User: The target is a bacterial cupin, with this sequence: MRPARRMWGVDDGDRIDGGTQMDPISPDLRTVANLEDGDWQALGPGESILQLDDSLRIGTGFHVYRLEPGASSTPHEHTCDEHFLVLDGDLVDHDGFRYGPGDMVMLRRGTRHNSRTETGCTIAVFIATPEVNL

The starting minibinder is: MTLEERLRRLAEDKMEILARQEARMLRDVAEAGSVEEALEHYRRFQRFLVEYLRSYARSVRRIIRRAAQ

Co-folded model of the target and the binder:
Amino acid sequence: MRPARRMWGVDDGDRIDGGTQMDPISPDLRTVANLEDGDWQALGPGESILQLDDSLRIGTGFHVYRLEPGASSTPHEHTCDEHFLVLDGDLVDHDGFRYGPGDMVMLRRGTRHNSRTETGCTIAVFIATPEVNL
Amino acid sequence: MTLEERLRRLAEDKMEILARQEARMLRDVAEAGSVEEALEHYRRFQRFLVEYLRSYARSVRRIIRRAAQ
Repeated sequence: MRPARRMWGVDDGDRIDGGTQMDPISPDLRTVANLEDGDWQALGPGESILQLDDSLRIGTGFHVYRLEPGASSTPHEHTCDEHFLVLDGDLVDHDGFRYGPGDMVMLRRGTRHNSRTETGCTIAVFIATPEVNL
Repeated sequence: MTLEERLRRLAEDKMEILARQEARMLRDVAEAGSVEEALEHYRRFQRFLVEYLRSYARSVRRIIRRAAQ
């Protein structure tokens, strides 16, 4: 437990050590979600998303996307560059390209694709603007 | 954003998701090779709807609770 600054008898301009300390991060400046107990939202059959920043449209910003075994994403076109990191599982694009855990991927604006998984897949995603469905 | 604005944004997103999945289901049913396959596509959509409504309700409650803080 960390004591509060400026509480214990050292007010009025005293300087204890001559050093500086940063204030704690305000609760309204910190948002945390955990993959194990986060508020996963259904996007389609076997398709879900954990949206970190709920002031953004679902599927934008930094979020985590999950496919259940045998599921496929909805075919779509990207309106900006998409960046993702495969955290777990297998993911195969419509053209046969296979991604696996640890792959950091960028798909340029204008890419049209859908993906599927055999065993299930979890990826961390950043997309600045909403995708357009095909 | 106001509470109303957040709820309106959520509603727009949820409607888009539902419309997309309904359209996907209708295509799958139309392209099915048998009655049994078509019915399975429709049942899969029904199961999605249950989870969709549950997750929507959670999102609404979360937004309302956050606004009360």

The structures and outcomes discussed here all come from a structural model and have not been verified by experiment. What happens with Arg24Ser and Phe48His in the binder?

Advisor: The variant underperforms in silico by a wide margin. In the parent sequence, Arg24 on helix 1 forms a salt bridge with target Glu47 and hydrogen bonds to Thr74 and the Ser72 backbone. Phe48 on helix 2 covers target Ala42 through Pro45. Serine is much shorter and histidine more polar, but the variant cannot be placed reliably, so neither edit can be blamed individually.

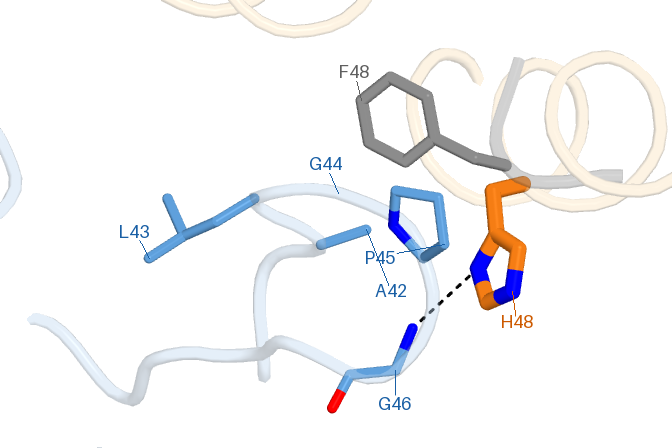
Phe48His beside target Ala42 through Gly46, with the old side chain gray, the new one orange and target residues blue. Each close-up shows one of several predicted models, with close polar atoms joined by dashes; the text counts only contacts that most of the models share.

User: What about Arg20Tyr on helix 1?

Advisor: Predicted binding is about the same, and the parent sequence stays. Tyrosine still lies against target Thr74 and Asn133, trading arginine's hydrogen bond to Asn133 for one to the Leu134 backbone. Binder Arg24 also loses its salt bridge and hydrogen bonds, which suggests they are not indispensable.

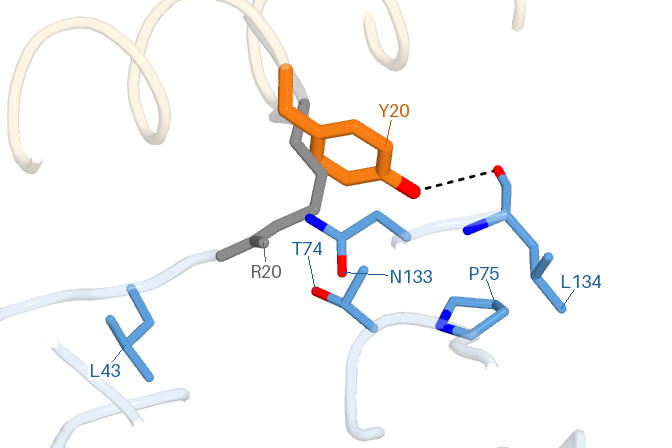
Arg20Tyr with target Thr74, Asn133 and Leu134.

User: And Ser59Asp on helix 2?

Advisor: It is predicted to impair binding. Serine hydrogen bonds to target Gln41, whereas aspartate only grazes it. A negative charge may sit poorly near target Asp39. Contacts also rearrange elsewhere, with binder Asp13 losing its salt bridge to target Arg57.

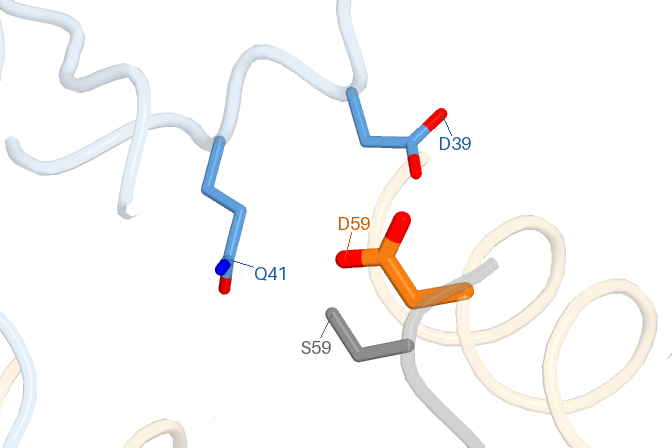
Ser59Asp with target Asp39 and Gln41.

User: How do Glu16Phe and Ser55Asn fare together?

Advisor: Predicted binding is stronger, and this becomes the parent sequence. On helix 2, Asn55 keeps serine's packing against target Gln41 and its hydrogen bond to the Ala42 backbone, a role that suits an amide. On helix 1, Phe16 gives up the salt bridge to target Arg57 and finds no lasting contact. However, binder Glu12 now pairs with Arg57, and binder Arg20 with target Glu131. These new pairs may explain the gain, though neither edit is isolated.

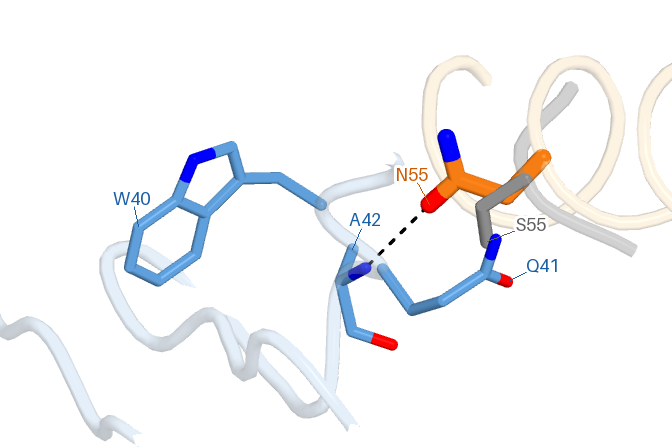
Ser55Asn with target Trp40, Gln41 and Ala42.

User: What do Arg9Tyr and Lys14Phe do on helix 1?

Advisor: Predicted binding is much weaker. Tyr9 rests against target Arg57, replacing an arginine that hydrogen bonded to the target's Ser55 backbone but sat near Arg57's like charge. Phe14 cannot make lysine's hydrogen bond to target Gln41. Binder Asn55 and Arg58 also lose their hydrogen bonds to the backbone of target Ala42 and Trp40, so loosening along that stretch is a plausible cause.

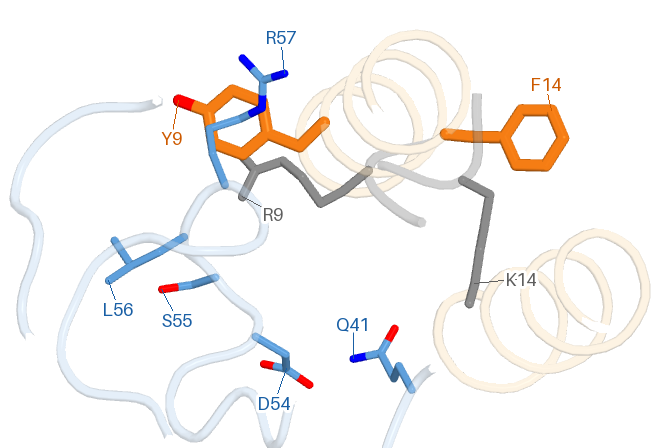
Arg9Tyr and Lys14Phe with target Gln41 and Asp54 through Arg57.

User: What about Glu12Trp, Glu51Asp and Arg58Val?

Advisor: This variant falls far behind in silico. Trp12 packs against target Arg57 but forfeits the salt bridge. On helix 2, Val58 loses arginine's salt bridge to target Asp39 and hydrogen bond to the Trp40 backbone. Position 51 only brushes target Ala42 either way. The lost charge pairs probably outweigh the added packing.

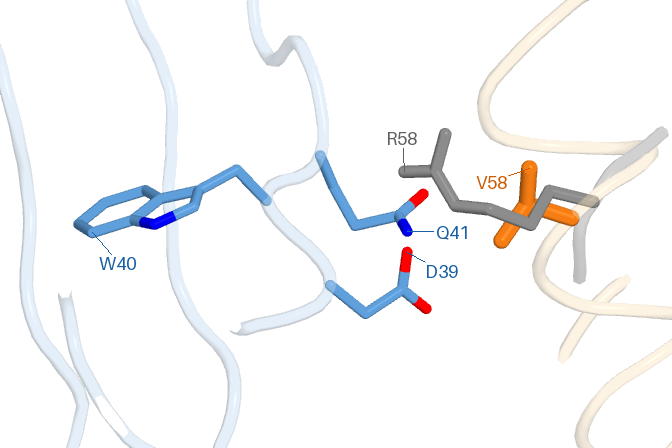
Arg58Val with target Asp39, Trp40 and Gln41.

User: And Arg9Met, Tyr52Leu and Arg62Lys?

Advisor: The combination is predicted to bind more tightly, and all three edits enter the parent sequence. Met9 lies along the target loop at Ser55, Leu56 and Arg57, and its backbone hydrogen bonds to Arg57. A flexible, neutral side chain may fit here while relieving charge repulsion. On helix 2, Lys62 retains the salt bridge to target Asp39, Leu52 remains peripheral, and Glu51 now packs against target Ala42. The credit belongs to the set.

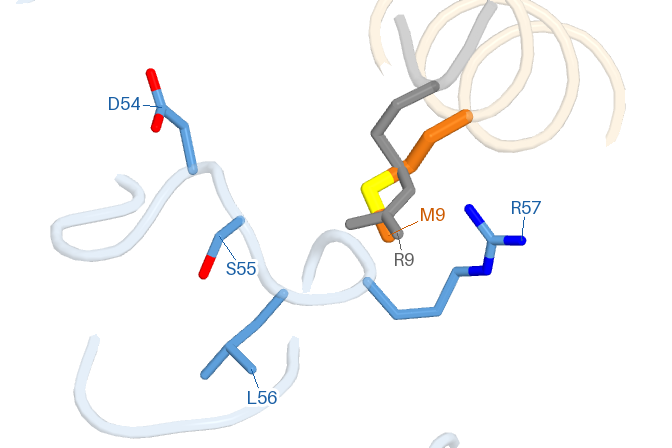
Arg9Met with target Asp54 through Arg57.

User: How does Asn55His fare?

Advisor: It is predicted to bind more weakly. Histidine hydrogen bonds to target Asp39 and Gln41 but abandons the Ala42 backbone. Binder Lys14 loses its bond to target Gln41, and binder Arg58 its bond to the Trp40 backbone. The bulkier ring appears to disrupt a network that asparagine fits.

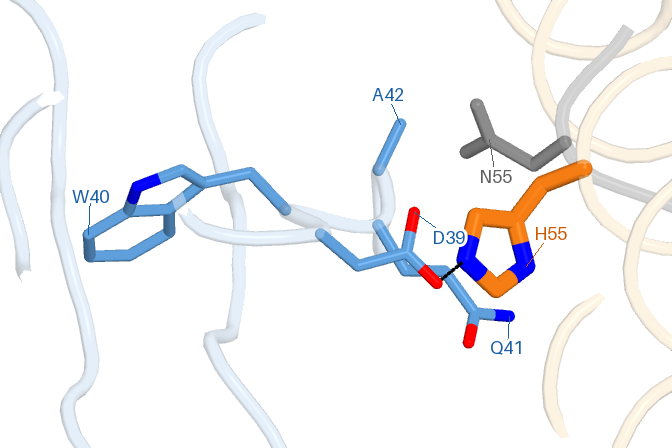
Asn55His with target Asp39 through Ala42.

User: What happens with Ile17Leu, Gln21Lys and Leu52Phe?

Advisor: The variant underperforms in silico. Leu17 preserves packing against target Leu43 and Ile58, and position 52 stays marginal. On helix 1, Lys21 gains a salt bridge to target Glu47 but loses glutamine's hydrogen bond to the Leu43 backbone and packing against Leu43 and Pro45. That may be a poor trade, although binder Glu12 also loses its pairing with target Arg57.

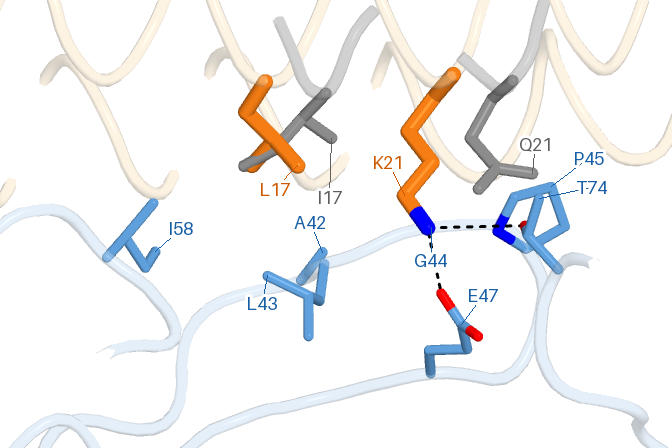
Gln21Lys and Ile17Leu with target Leu43, Pro45, Glu47, Ile58 and Thr74.

User: What about Phe16Met with Arg24Ser?

Advisor: Predicted binding is essentially unchanged, so neither edit is kept. Position 16 hardly meets the target with either side chain. Ser24 loses arginine's links to target Glu47, Ser72 and Thr74, and binder Gln21 loses its bond to Thr74. This patch seems to contribute little, which casts suspicion on Phe48His in the earlier pairing with Arg24Ser, albeit in a different parent sequence.

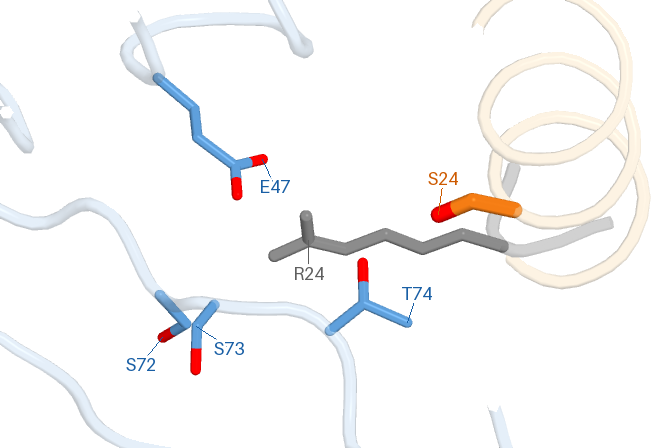
Arg24Ser with target Glu47 and Ser72 through Thr74.

User: And Lys14Tyr alone?

Advisor: Predicted binding is weaker. Lysine donates a hydrogen bond to target Gln41, while tyrosine makes no stable contact. With nothing else lost, that bond probably matters, consistent with the earlier variant containing Lys14Phe.

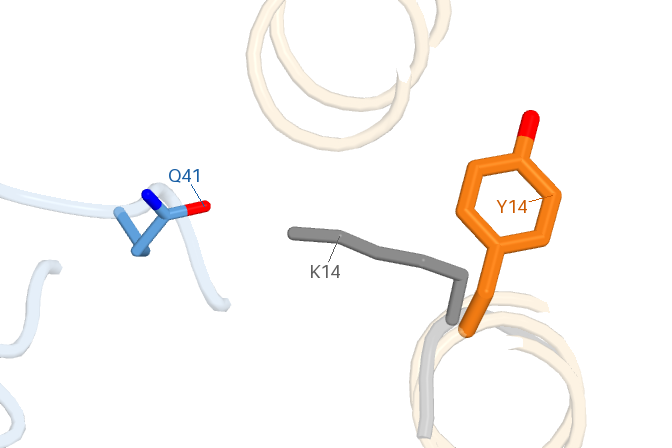
Lys14Tyr with target Gln41.

User: What does Glu51Gln do?

Advisor: It makes little difference in silico and is not adopted. Both side chains pack against target Ala42, so the charge seems unimportant here.

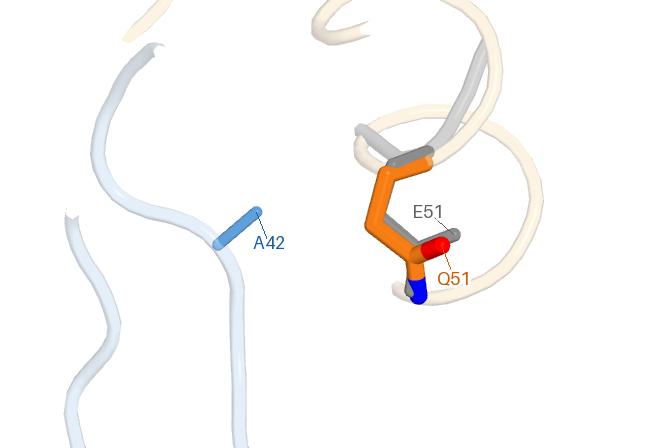
Glu51Gln with target Ala42.

User: How about Arg24Ser, Phe48Ile and Arg58Tyr?

Advisor: Together they are predicted to impair binding severely. No reliable placement emerges, so the new contacts are unknown. Since Arg24Ser was tolerated alongside Phe16Met, the likelier causes are losing Phe48's broad ring over target Ala42 through Pro45, losing Arg58's hold on target Asp39 and Trp40, or both.

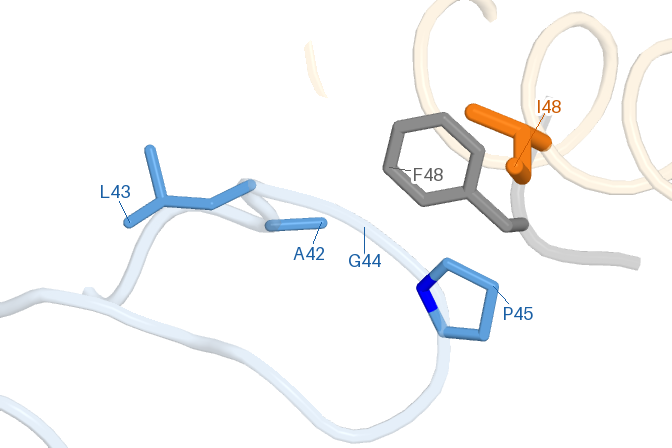
Phe48Ile with target Ala42 through Pro45.

User: What about Asp13Glu, Asn55Ala and Arg58Lys?

Advisor: The variant is predicted to bind far more weakly. On helix 1, Glu13 still touches target Ile58 but loses aspartate's hydrogen bond to that backbone and its salt bridge to Arg57. Ala55 loses contact with target Gln41 and Ala42. Lys58 keeps the salt bridge to target Asp39 but not the bond to the Trp40 backbone. Conserving charge apparently cannot replace the geometry needed for backbone hydrogen bonds.

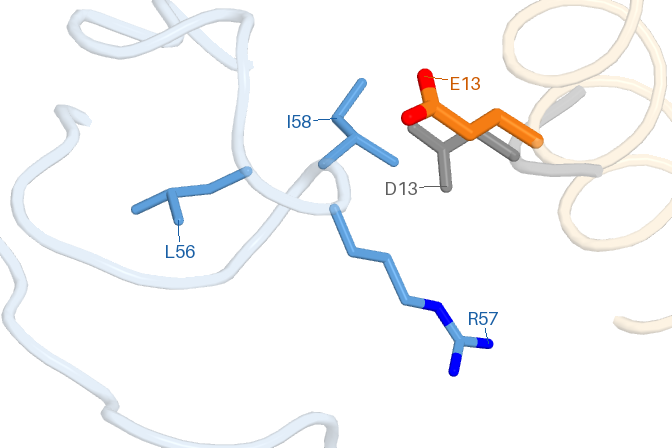
Asp13Glu with target Leu56, Arg57 and Ile58.

User: And Arg24Pro, Asn55Met and Arg66His?

Advisor: Predicted binding drops sharply. Pro24 loses arginine's contacts and may distort helix 1. Met55 packs against target Gln41 and Ala42 without asparagine's backbone hydrogen bond. His66, near the end of helix 2, loses the salt bridge to target Asp54. Any of these could contribute.

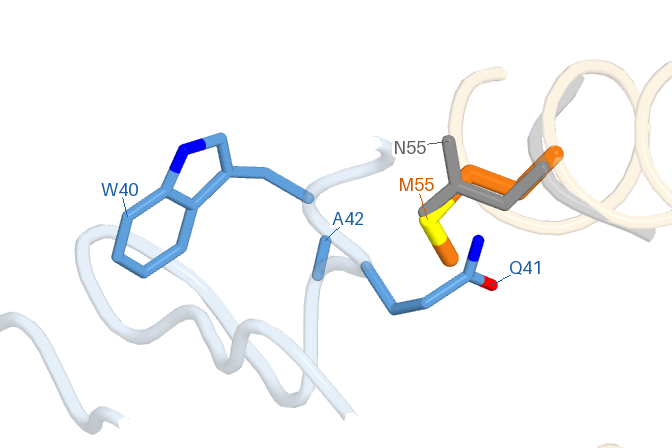
Asn55Met with target Trp40, Gln41 and Ala42.

User: What happens with Arg6Phe, Glu12Leu and Ser59Ala?

Advisor: The variant underperforms badly in silico and has no trustworthy bound structure. In the parent sequence, Arg6 pairs with target Asp54 and Glu12 with target Arg57, while Ser59 only skims target Gln41. Nonpolar replacements cannot form those salt bridges, which may leave the start of helix 1 unanchored.

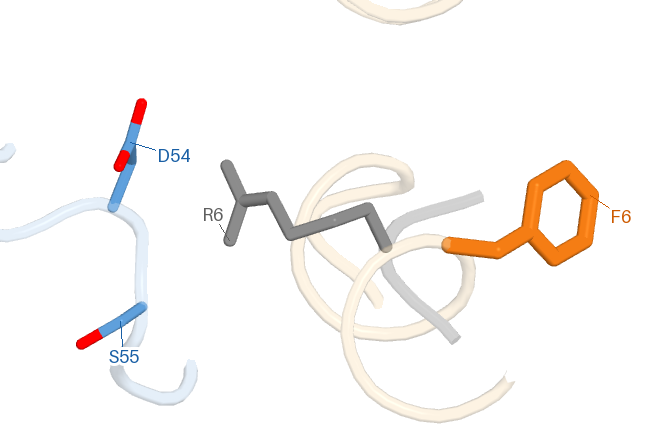
Arg6Phe with target Asp54 and Ser55, the variant overlaid on the parent sequence's pose.

User: How do Gln21Trp, Arg24Gln and Glu51Ile fare?

Advisor: They are predicted to weaken binding greatly. Trp21 packs against target Gly44 and Pro45 but loses glutamine's hydrogen bonds to Thr74 and the Leu43 backbone. Gln24 trades its predecessor's polar links for contact with target Pro45, and Ile51 leaves target Ala42. The whole binder shifts, separating its Arg6, Lys14 and Ile17 from target Asp54, Gln41 and Ile58, respectively. Tryptophan's bulk may be responsible, though it is not isolated.

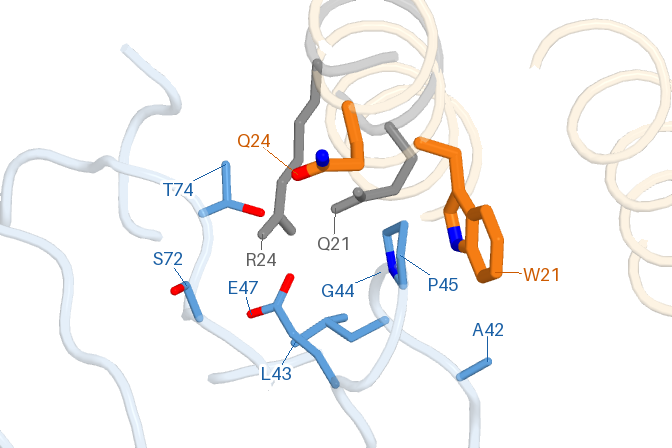
Gln21Trp and Arg24Gln with target Leu43, Gly44, Pro45, Glu47, Ser72 and Thr74.

User: What about Ile63Arg on helix 2?

Advisor: It is predicted to improve binding and joins the parent sequence. Isoleucine has no persistent target contact, whereas arginine packs against target Asp54 and forms a salt bridge with it. Its length and positive charge likely let it recruit this acidic loop without costing other contacts.

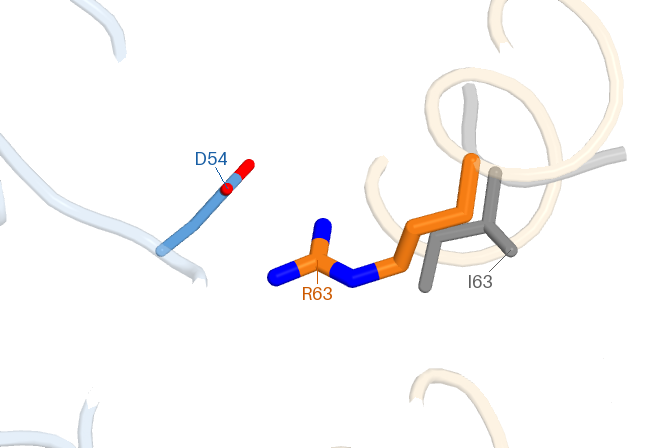
Ile63Arg with target Asp54.

User: Which design is best overall, and what does this target want?

Advisor: The best carries Arg9Met, Glu16Phe, Tyr52Leu, Ser55Asn, Arg62Lys and Ile63Arg. It far outperforms the starting design in silico, with a confidently predicted interface: MTLEERLRMLAEDKMFILARQEARMLRDVAEAGSVEEALEHYRRFQRFLVELLRNYARSVRKRIRRAAQ

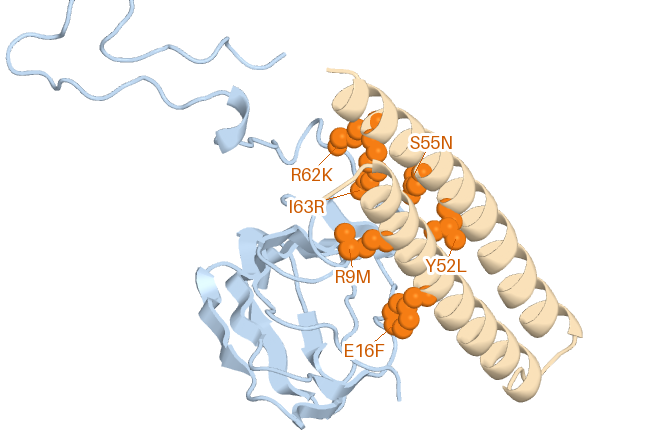
The final complex, with the target pale blue, the binder pale orange and side chains that differ from the start as orange spheres.

The predictions favor precise polar contacts along target Trp40 through Leu43. Binder Gln21, Asn55 and Arg58 hydrogen bond to that backbone, while Lys14 and a small, neutral Ser59 engage target Gln41. Nonpolar packing comes from binder Phe48 over target Ala42 through Pro45, Ile17 against target Leu43 and Ile58, and Met9 along the target's Ser55 through Arg57 loop.

Around these, the predictions favor complementary charges: binder Glu12 and Asp13 facing target Arg57, binder Arg58 and Lys62 facing target Asp39, and binder Arg63 and Arg66 facing target Asp54. Binder positions 16, 20, 24 and 51 tolerate some substitutions.

The clearest things to avoid in the binder are an aromatic at 14, histidine at 55 and aspartate at 59. Evidence from combined edits also argues against replacing Phe48 or Gln21, or giving up backbone hydrogen bonds and salt bridges for extra bulk.